The binder covered a broad, mixed surface on an HTH deoR-type domain-containing protein from Eubacteriales. On one side lay an acidic helix near the target's N terminus and a short strand running into a long loop. On the other lay a more hydrophobic patch of helices and an exposed strand edge.

Target sequence: MKGKQLTDRRNRILEMLAEQDELPVSYLISTLKVSDETIRKDLIEMERQGMIQRMHGRVQLIRKNDNQDEAIWQRASQNQEAKERIAAEVMRHIPDGDFSVGLDVGNTTWHVAKLLVKKLNITVVTNSLDIAQLYAQEKNSAIQFTGGALRIIDNGFYGYWTRENLKGVNMSVSVLGTSGIMECDGIGAVSFDDRDVKKLYAKNSRLVIAAFDSSKCTRGTMVDGVPWSDIDLVITDDGMPEEDRRRIEQQTKLIIV

The starting design was a 63-residue minibinder with four strands: MGFFRLIRWDLYQIGKDDYILKLVFRNARGDDLIVLAKQRRDRDGNLNNYDARPIFRPRRRRS

Structure prediction before any mutation:
């Protein structure tokens, strides 16, 4: 019990400092309602561990921004090699120049972002926290982030603010992901909010690419998302069954990598 | 409302394999969206979010 309370209190101190950059020690004492001795012991140990620094009665977290070898911001995923090949093919369809590119939430679109982040003169529009984290890691500020309500399961932002921001943007290209296409006349969506965001990317883009690995061919989704007729190009790997290839090729262009 | 531009980020180490990533976004009106992501390093060396929360700070007004 005491060990859990100690861990919880120190975690609360870390969260307060992350949120507010720097705080007086007196503020920590008053807010956490513990003795000066207790806070001082916490801060001494946290400082010894290299988490914080103290100066003139104030406390702040120690920044590690320049230690990129210790931080690789990526979700673990299946079929990474296939997603890399798909992303490489997507890049062949994004012209050089001063363009805006919409990137949907997803691991395949994250792999596209890995390649885009190295290009100059391209601005990414996204609702993906994972893509925003990638741009931060790469020190690239050419990103326009929608904000909104966070859905932690896919690290996507959704809801009214997300939709309103996307309504007002024109994009040269959007790259849409999906969790499944089984029994769908298009790419599926995991929720109505996800569908609405996908539809806005598609509506506001001159070129719409759907990019997903072939494992999605045997997965269904909660709702239909964007129909094949609203998608200009589908890019997937060679695991796509022939039946799916035929039905997609009847409605849009398909590239197998 | 309006899009948020990333104006800074901070990475804090809070344990051997535990980090807080702070992203600070600002829109044209001057509102801030702060995202605090808690991350844990897996055995392959990748940082994975296991929690995150947004904090919206409206623009400051003259008092």

Nothing was measured in the lab: all structures were computed, and each effect was judged from how a prediction rated the interface. Each mutant was compared with the parent sequence, meaning the best design up to that point.

Carrying K22F, the binder was predicted to bind more weakly than the parent sequence. Lys22, on the binder's second strand, had formed a salt bridge with target Asp21 and hydrogen bonds to the backbone of Ala18 and Glu19. Phenylalanine can do neither, which probably made it a poor match for the end of this acidic helix. The mutant could not be placed reliably on the target and was dropped.

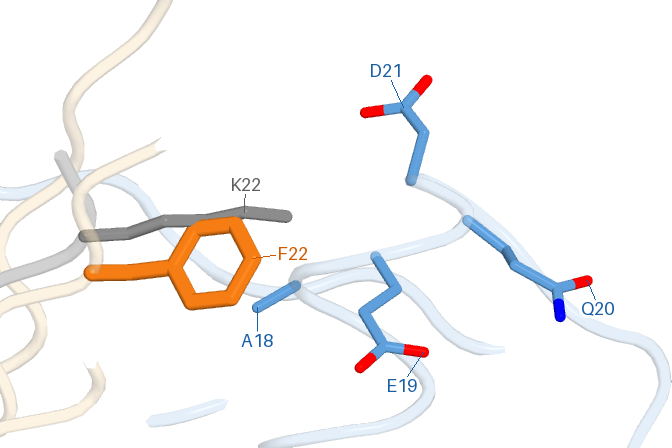
K22F beside target Ala18, Glu19 and Asp21, with the old side chain in gray, the new one in orange and target residues in blue. Only one of the repeated predictions is pictured each time, with dashes for its possible hydrogen bonds; the text follows the consensus of the predictions, so the two can differ.

Predicted affinity following K38F turned out about the same. Lys38, on the binder's third strand, had paired with target Glu15, whereas the phenylalanine found no lasting partner. Binder Arg57 also lost its hydrogen bond to the backbone of target Glu19. The Glu15 salt bridge seemed to be worth little, as is common for charge pairs open to water. The parent sequence was retained.

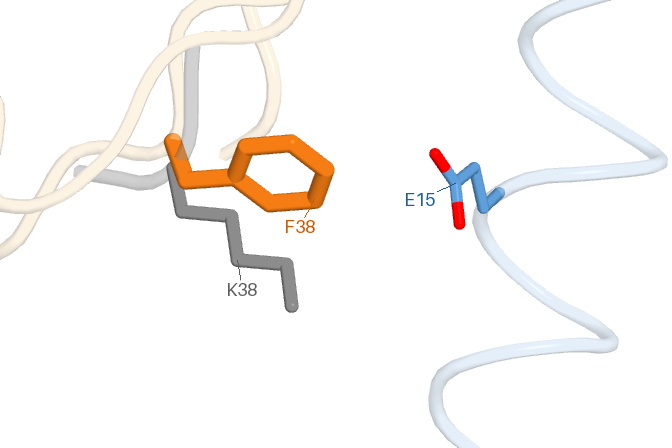
K38F beside target Glu15.

What L11F/I14L/L47E did to modelled binding was weaken it greatly. Binder Leu11 and Leu47 had both rested on target Trp73 while their backbones bonded to the long loop, and binder Ile14 had touched target Leu14. A charged glutamate beside that tryptophan was one plausible cause, but with simultaneous mutations and no dependable model of the complex, the blame could not be assigned. None was kept.

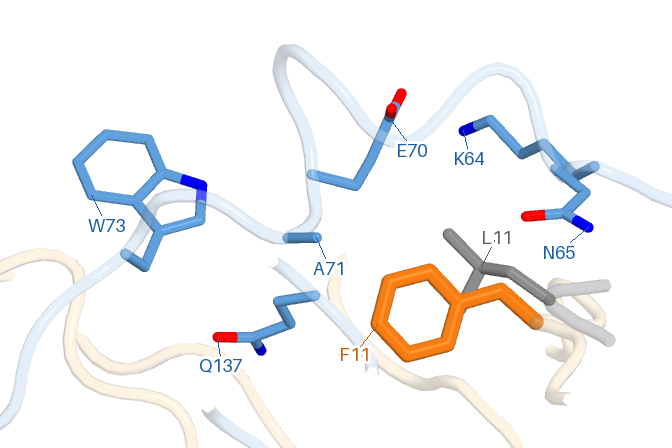
L11F among target Lys64, Asn65, Trp73 and their neighbors.

With F56V, the binder was expected to bind much like the parent sequence, which stayed in place. Valine, on the binder's fourth strand, still leaned on target Trp161 as phenylalanine had, suggesting that a smaller hydrophobic group sufficed there. Binder Leu47 lost touch with target Trp73 without evident cost.

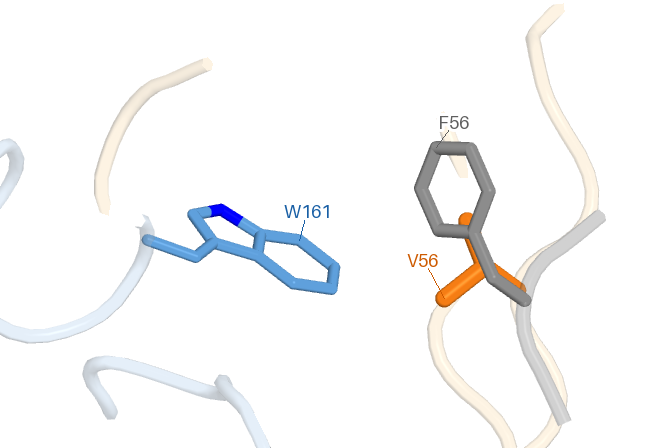
F56V beside target Trp161.

Computed affinity after R5Q/W9I/L47V came out far lower, and the mutant was discarded. Trp9, on the binder's first strand, had lain against target Asn65, Trp73 and Ala136 and donated a hydrogen bond to the Ala136 backbone. Isoleucine lacks both the broad ring and its NH group, so it may have failed to span the loop and helix. However, binder Leu47 had also contacted the loop, and Arg5 had grazed target Ile143 and Gln144. The mutant's placement was too uncertain to separate these effects.

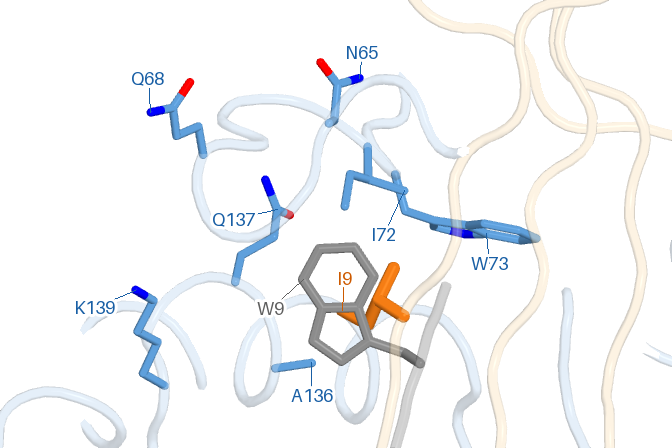
W9I among target Asn65, Trp73, Ala136 and Gln137.

The predicted effect of L11H was to weaken binding. Histidine preserved the binder's backbone hydrogen bonds to target Lys64 and Asn65, but its side chain lay against Ile72 instead of Trp73. The small, polar ring may have offered this loop too little hydrophobic surface, although the contacts alone did not settle the cause. The binder kept Leu11.

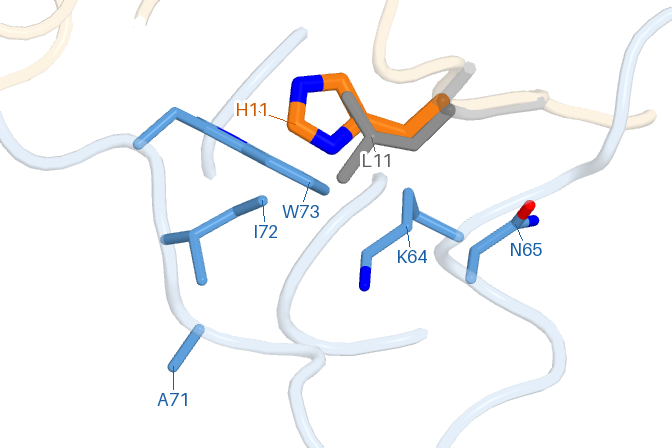
L11H beside target Lys64, Asn65, Ile72 and Trp73.

Carrying F3L/K22Y/R41P, the binder was predicted to bind more strongly, and this mutant became the parent sequence. Leu3, in the binder's N-terminal loop, occupied the phenylalanine's site among target Val125, Gln144, Thr146, Asn165 and Val169, though it no longer reached Leu166. Binder Tyr22 touched target Ala18 without the lysine's polar bonds. On the third strand, Pro41 made no persistent contact where arginine had brushed target Glu70 and Ala71.

The whole binder also shifted. Its Phe4, Trp9 and Ile14 picked up target Thr146, Gln68 and Met51 respectively, while its Arg8 let go of Asp21 and Trp9 left Asn65. The gain could not be traced to any one mutation.

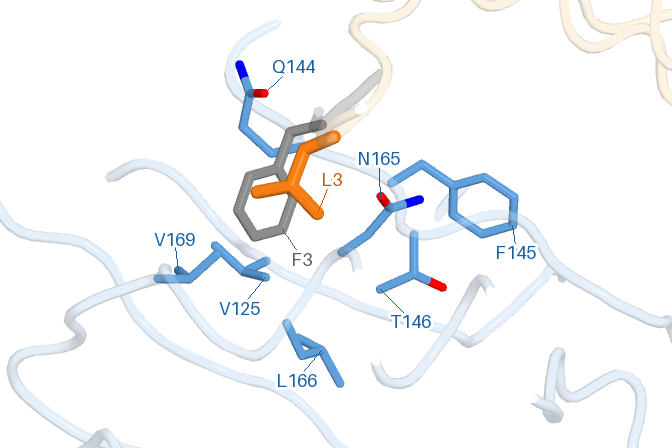
F3L among target Val125, Gln144, Thr146, Asn165, Leu166 and Val169.

Modelled affinity following Y12F/L21F turned out higher, and both mutations were carried forward. On the binder's first strand, Phe12 covered target Leu61, Ile62 and Arg63 just as tyrosine had, so the hydroxyl appeared dispensable. On the second strand, Phe21 extended the leucine's contact with target Gln133 to Ala136 and Gln137. Binder Asn49 also replaced Gln39 as a hydrogen-bond partner of target Gln133. Wider coverage of that helix by the larger ring was a reasonable explanation, but neither mutation was tested alone.

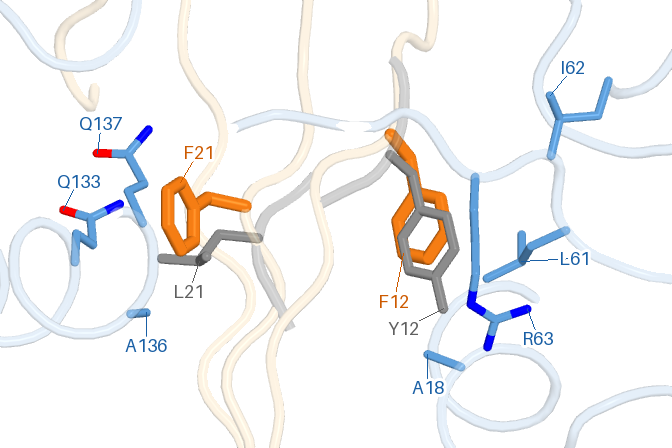
Y12F/L21F with target Leu61, Ile62, Arg63, Gln133, Ala136 and Gln137.

What Y22K did to predicted binding was strengthen it, so this reversion entered the parent sequence. The binder's lysine again formed a salt bridge with target Asp21 and a hydrogen bond to the Ala18 backbone. Binder Arg8 rejoined Asp21, and Trp9 recovered its backbone bond to target Asn65. Lysine had now outperformed both aromatic residues in single-mutation comparisons, probably because a positive charge suits both the aspartate and the free carbonyls at the helix end. The earlier triple mutant had therefore likely improved despite its tyrosine.

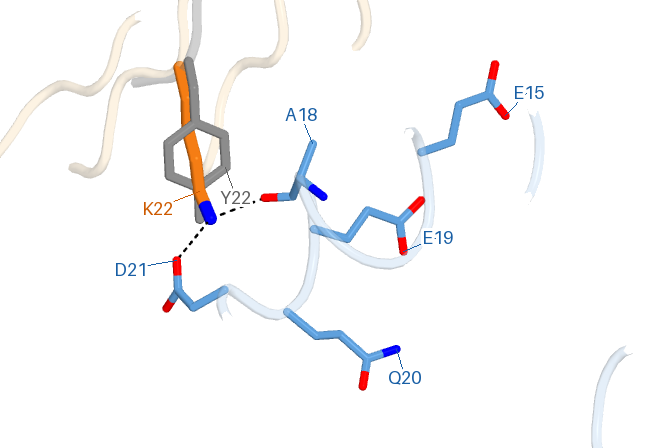
Y22K beside target Glu15, Ala18, Glu19 and Asp21.

With Y19A/L47M/A52I, the binder was expected to be about as strong as the parent sequence. Trimming binder Tyr19 to alanine removed its contact with target Ile72. On the fourth strand, Met47 traded the leucine's packing and backbone pairing on the long loop for a backbone hydrogen bond to target Trp73. Binder Ile52 settled against target Leu129 and Leu150, which alanine had hardly reached. Losses and gains may have cancelled, or each may have mattered little. The mutations were not adopted.

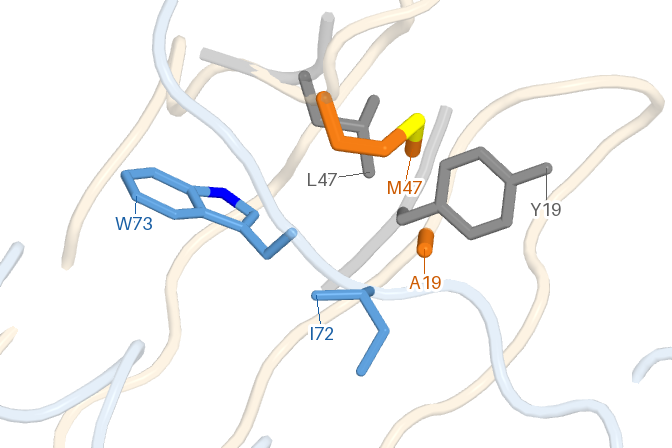
Y19A/L47M beside target Ile72 and Trp73.

Computed affinity following L3F/D10K was far lower, and both were rejected. Binder Phe3 retained the leucine's contacts and added target Phe145. On the first strand, Asp10 had formed a salt bridge with target Arg63 while sitting close to the like-charged Asp21. Lys10 switched to Asp21, and binder Arg8 lost its own bridge to that residue. Relieving an apparent repulsion may thus have sacrificed more useful pairings and put a positive charge near Arg63. Undoing F3L, part of an earlier gain, could also have contributed.

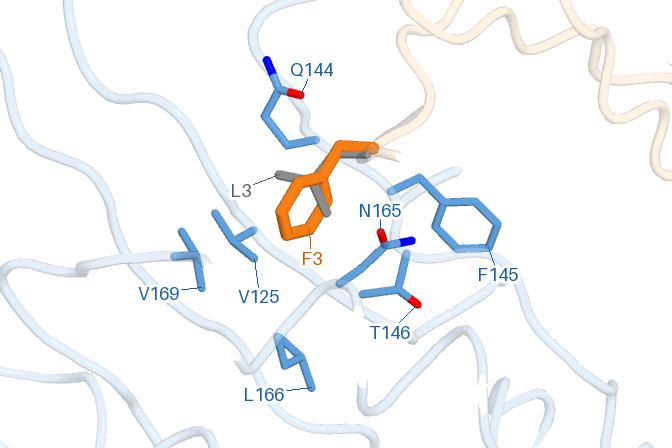
L3F among target Val125, Gln144, Phe145, Thr146, Asn165 and Val169.

The modelled effect of W9M/D42W was to weaken binding, so the parent sequence stood. Binder Met9 still touched target Trp73, Ala136 and Gln137, but lost the tryptophan's hold on Asn65 and its hydrogen bond to the Ala136 backbone. Binder Leu11 also lost its bond to Asn65. On the third strand, Trp42 found no stable partner where aspartate had skimmed target Ala76. The result again suggested a role for the indole of Trp9, without isolating it.

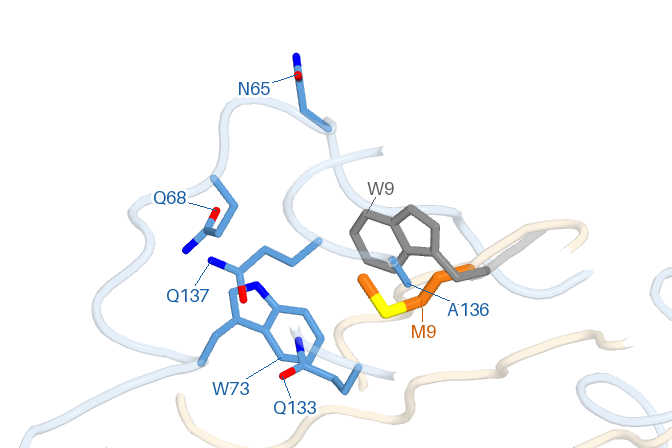
W9M among target Asn65, Trp73, Ala136 and Gln137.

Carrying L33F/R53K, the binder was predicted to be little different from the parent sequence, and neither mutation was kept. Phe33, on the binder's third strand, reached target Gly147 and Phe157 as well as the leucine's partner, Phe145. On the fourth strand, Lys53 maintained the arginine's salt bridge to target Glu19. The contacts did not explain why the added packing brought no net benefit.

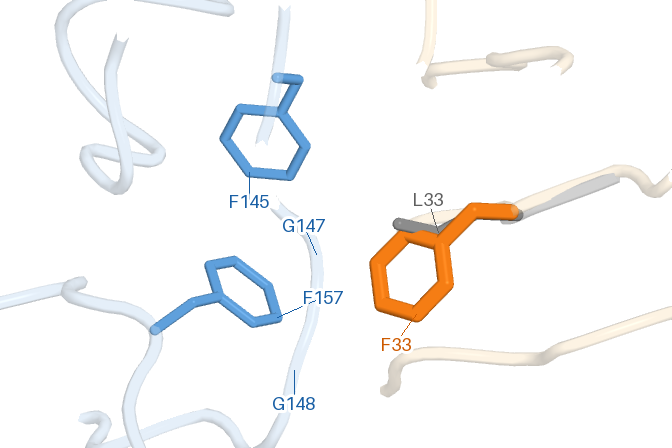
L33F beside target Phe145, Gly147, Gly148 and Phe157.

Predicted affinity after L11Y/I55R turned out essentially unchanged, leaving the parent sequence as it was. Binder Tyr11 kept the backbone bonds to target Lys64 and Asn65 but came off Trp73. On the fourth strand, Arg55 made a salt bridge with target Glu19, which isoleucine had simply lain against. Either tyrosine's larger ring served better than histidine's at position 11, or the new charge pair offset a loss there.

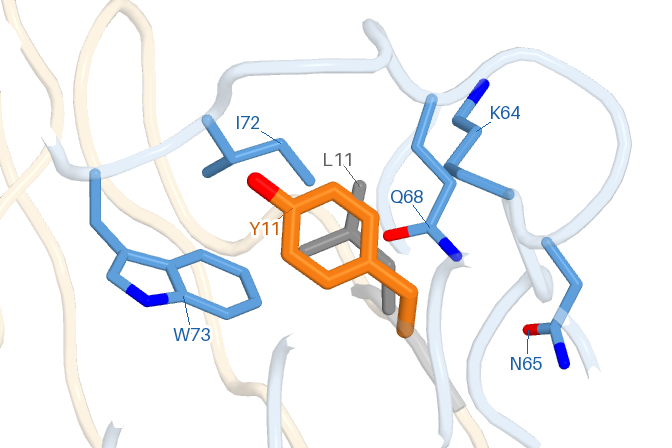
L11Y beside target Lys64, Asn65, Ile72 and Trp73.

What L3K/F4K/R53K did to computed binding was weaken it sharply, and no trustworthy bound arrangement emerged. Binder Leu3 had sat between target Val125 and Val169, while Phe4 had paired its backbone with target Phe145 and lain over Phe145 and Thr146. Lysines there would probably have forced charge into a largely water-excluded patch. R53K had been tolerated alongside L33F, making the N-terminal pair the likelier cause. The mutant was set aside.

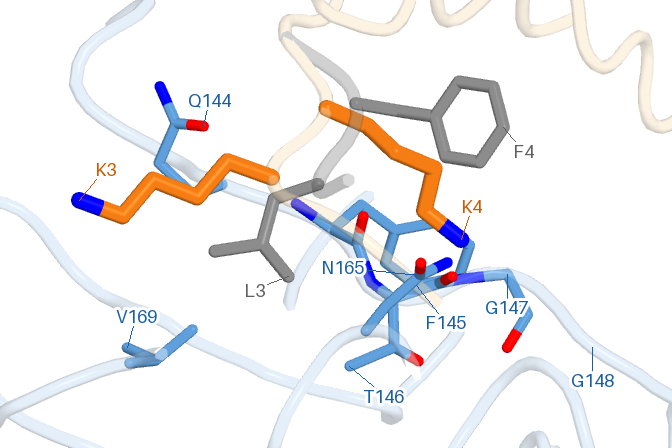
L3K/F4K, laid onto the parent sequence's pose, beside target Gln144, Phe145, Thr146, Asn165 and Val169.

The best design overall was the one obtained with Y22K. It differed from the start by F3L/Y12F/L21F/R41P, had a confidently modelled interface, and was predicted to bind far better than the starting design.

Final sequence: MGLFRLIRWDLFQIGKDDYIFKLVFRNARGDDLIVLAKQRPDRDGNLNNYDARPIFRPRRRRS

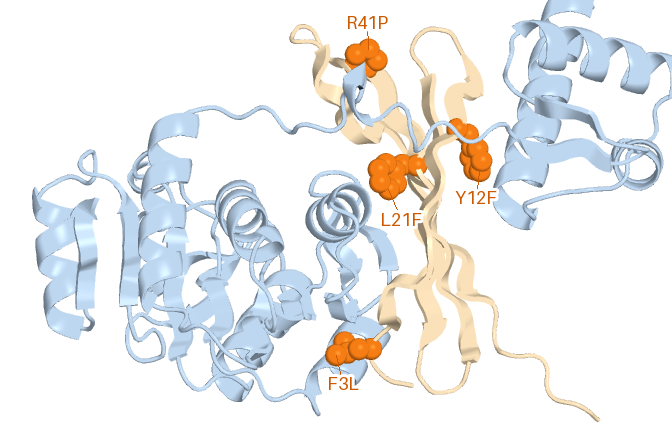
The final complex, with the target in pale blue, the binder in pale orange and the side chains of F3L/Y12F/L21F/R41P as orange spheres.

Taken together, the predictions favored a binder whose first strand paired its backbone with the target at Phe145 and Lys64, through binder positions 4 and 11. Along that stretch they favored hydrophobic side chains: leucine at 3, phenylalanine at 4, tryptophan at 9 to link the long loop with target Ala136, and leucine at 11, where tyrosine was tolerated alongside I55R. Phenylalanines at binder positions 12 and 21 were favored as a pair, and Leu3 and Pro41 likewise only in combination. Among the charges, the clearest preference was for binder Lys22 facing target Asp21, with less direct support for binder Asp10 facing target Arg63.

The predictions disfavored an aromatic residue at binder position 22 and histidine at 11. They also went against combinations that replaced Trp9, reversed the charge at 10, or put charges at 3 and 4 or at 47. The substitutions tried at binder positions 19, 33, 38, 52, 53, 55 and 56 could be accommodated with little predicted change, so these positions appeared to leave the most freedom.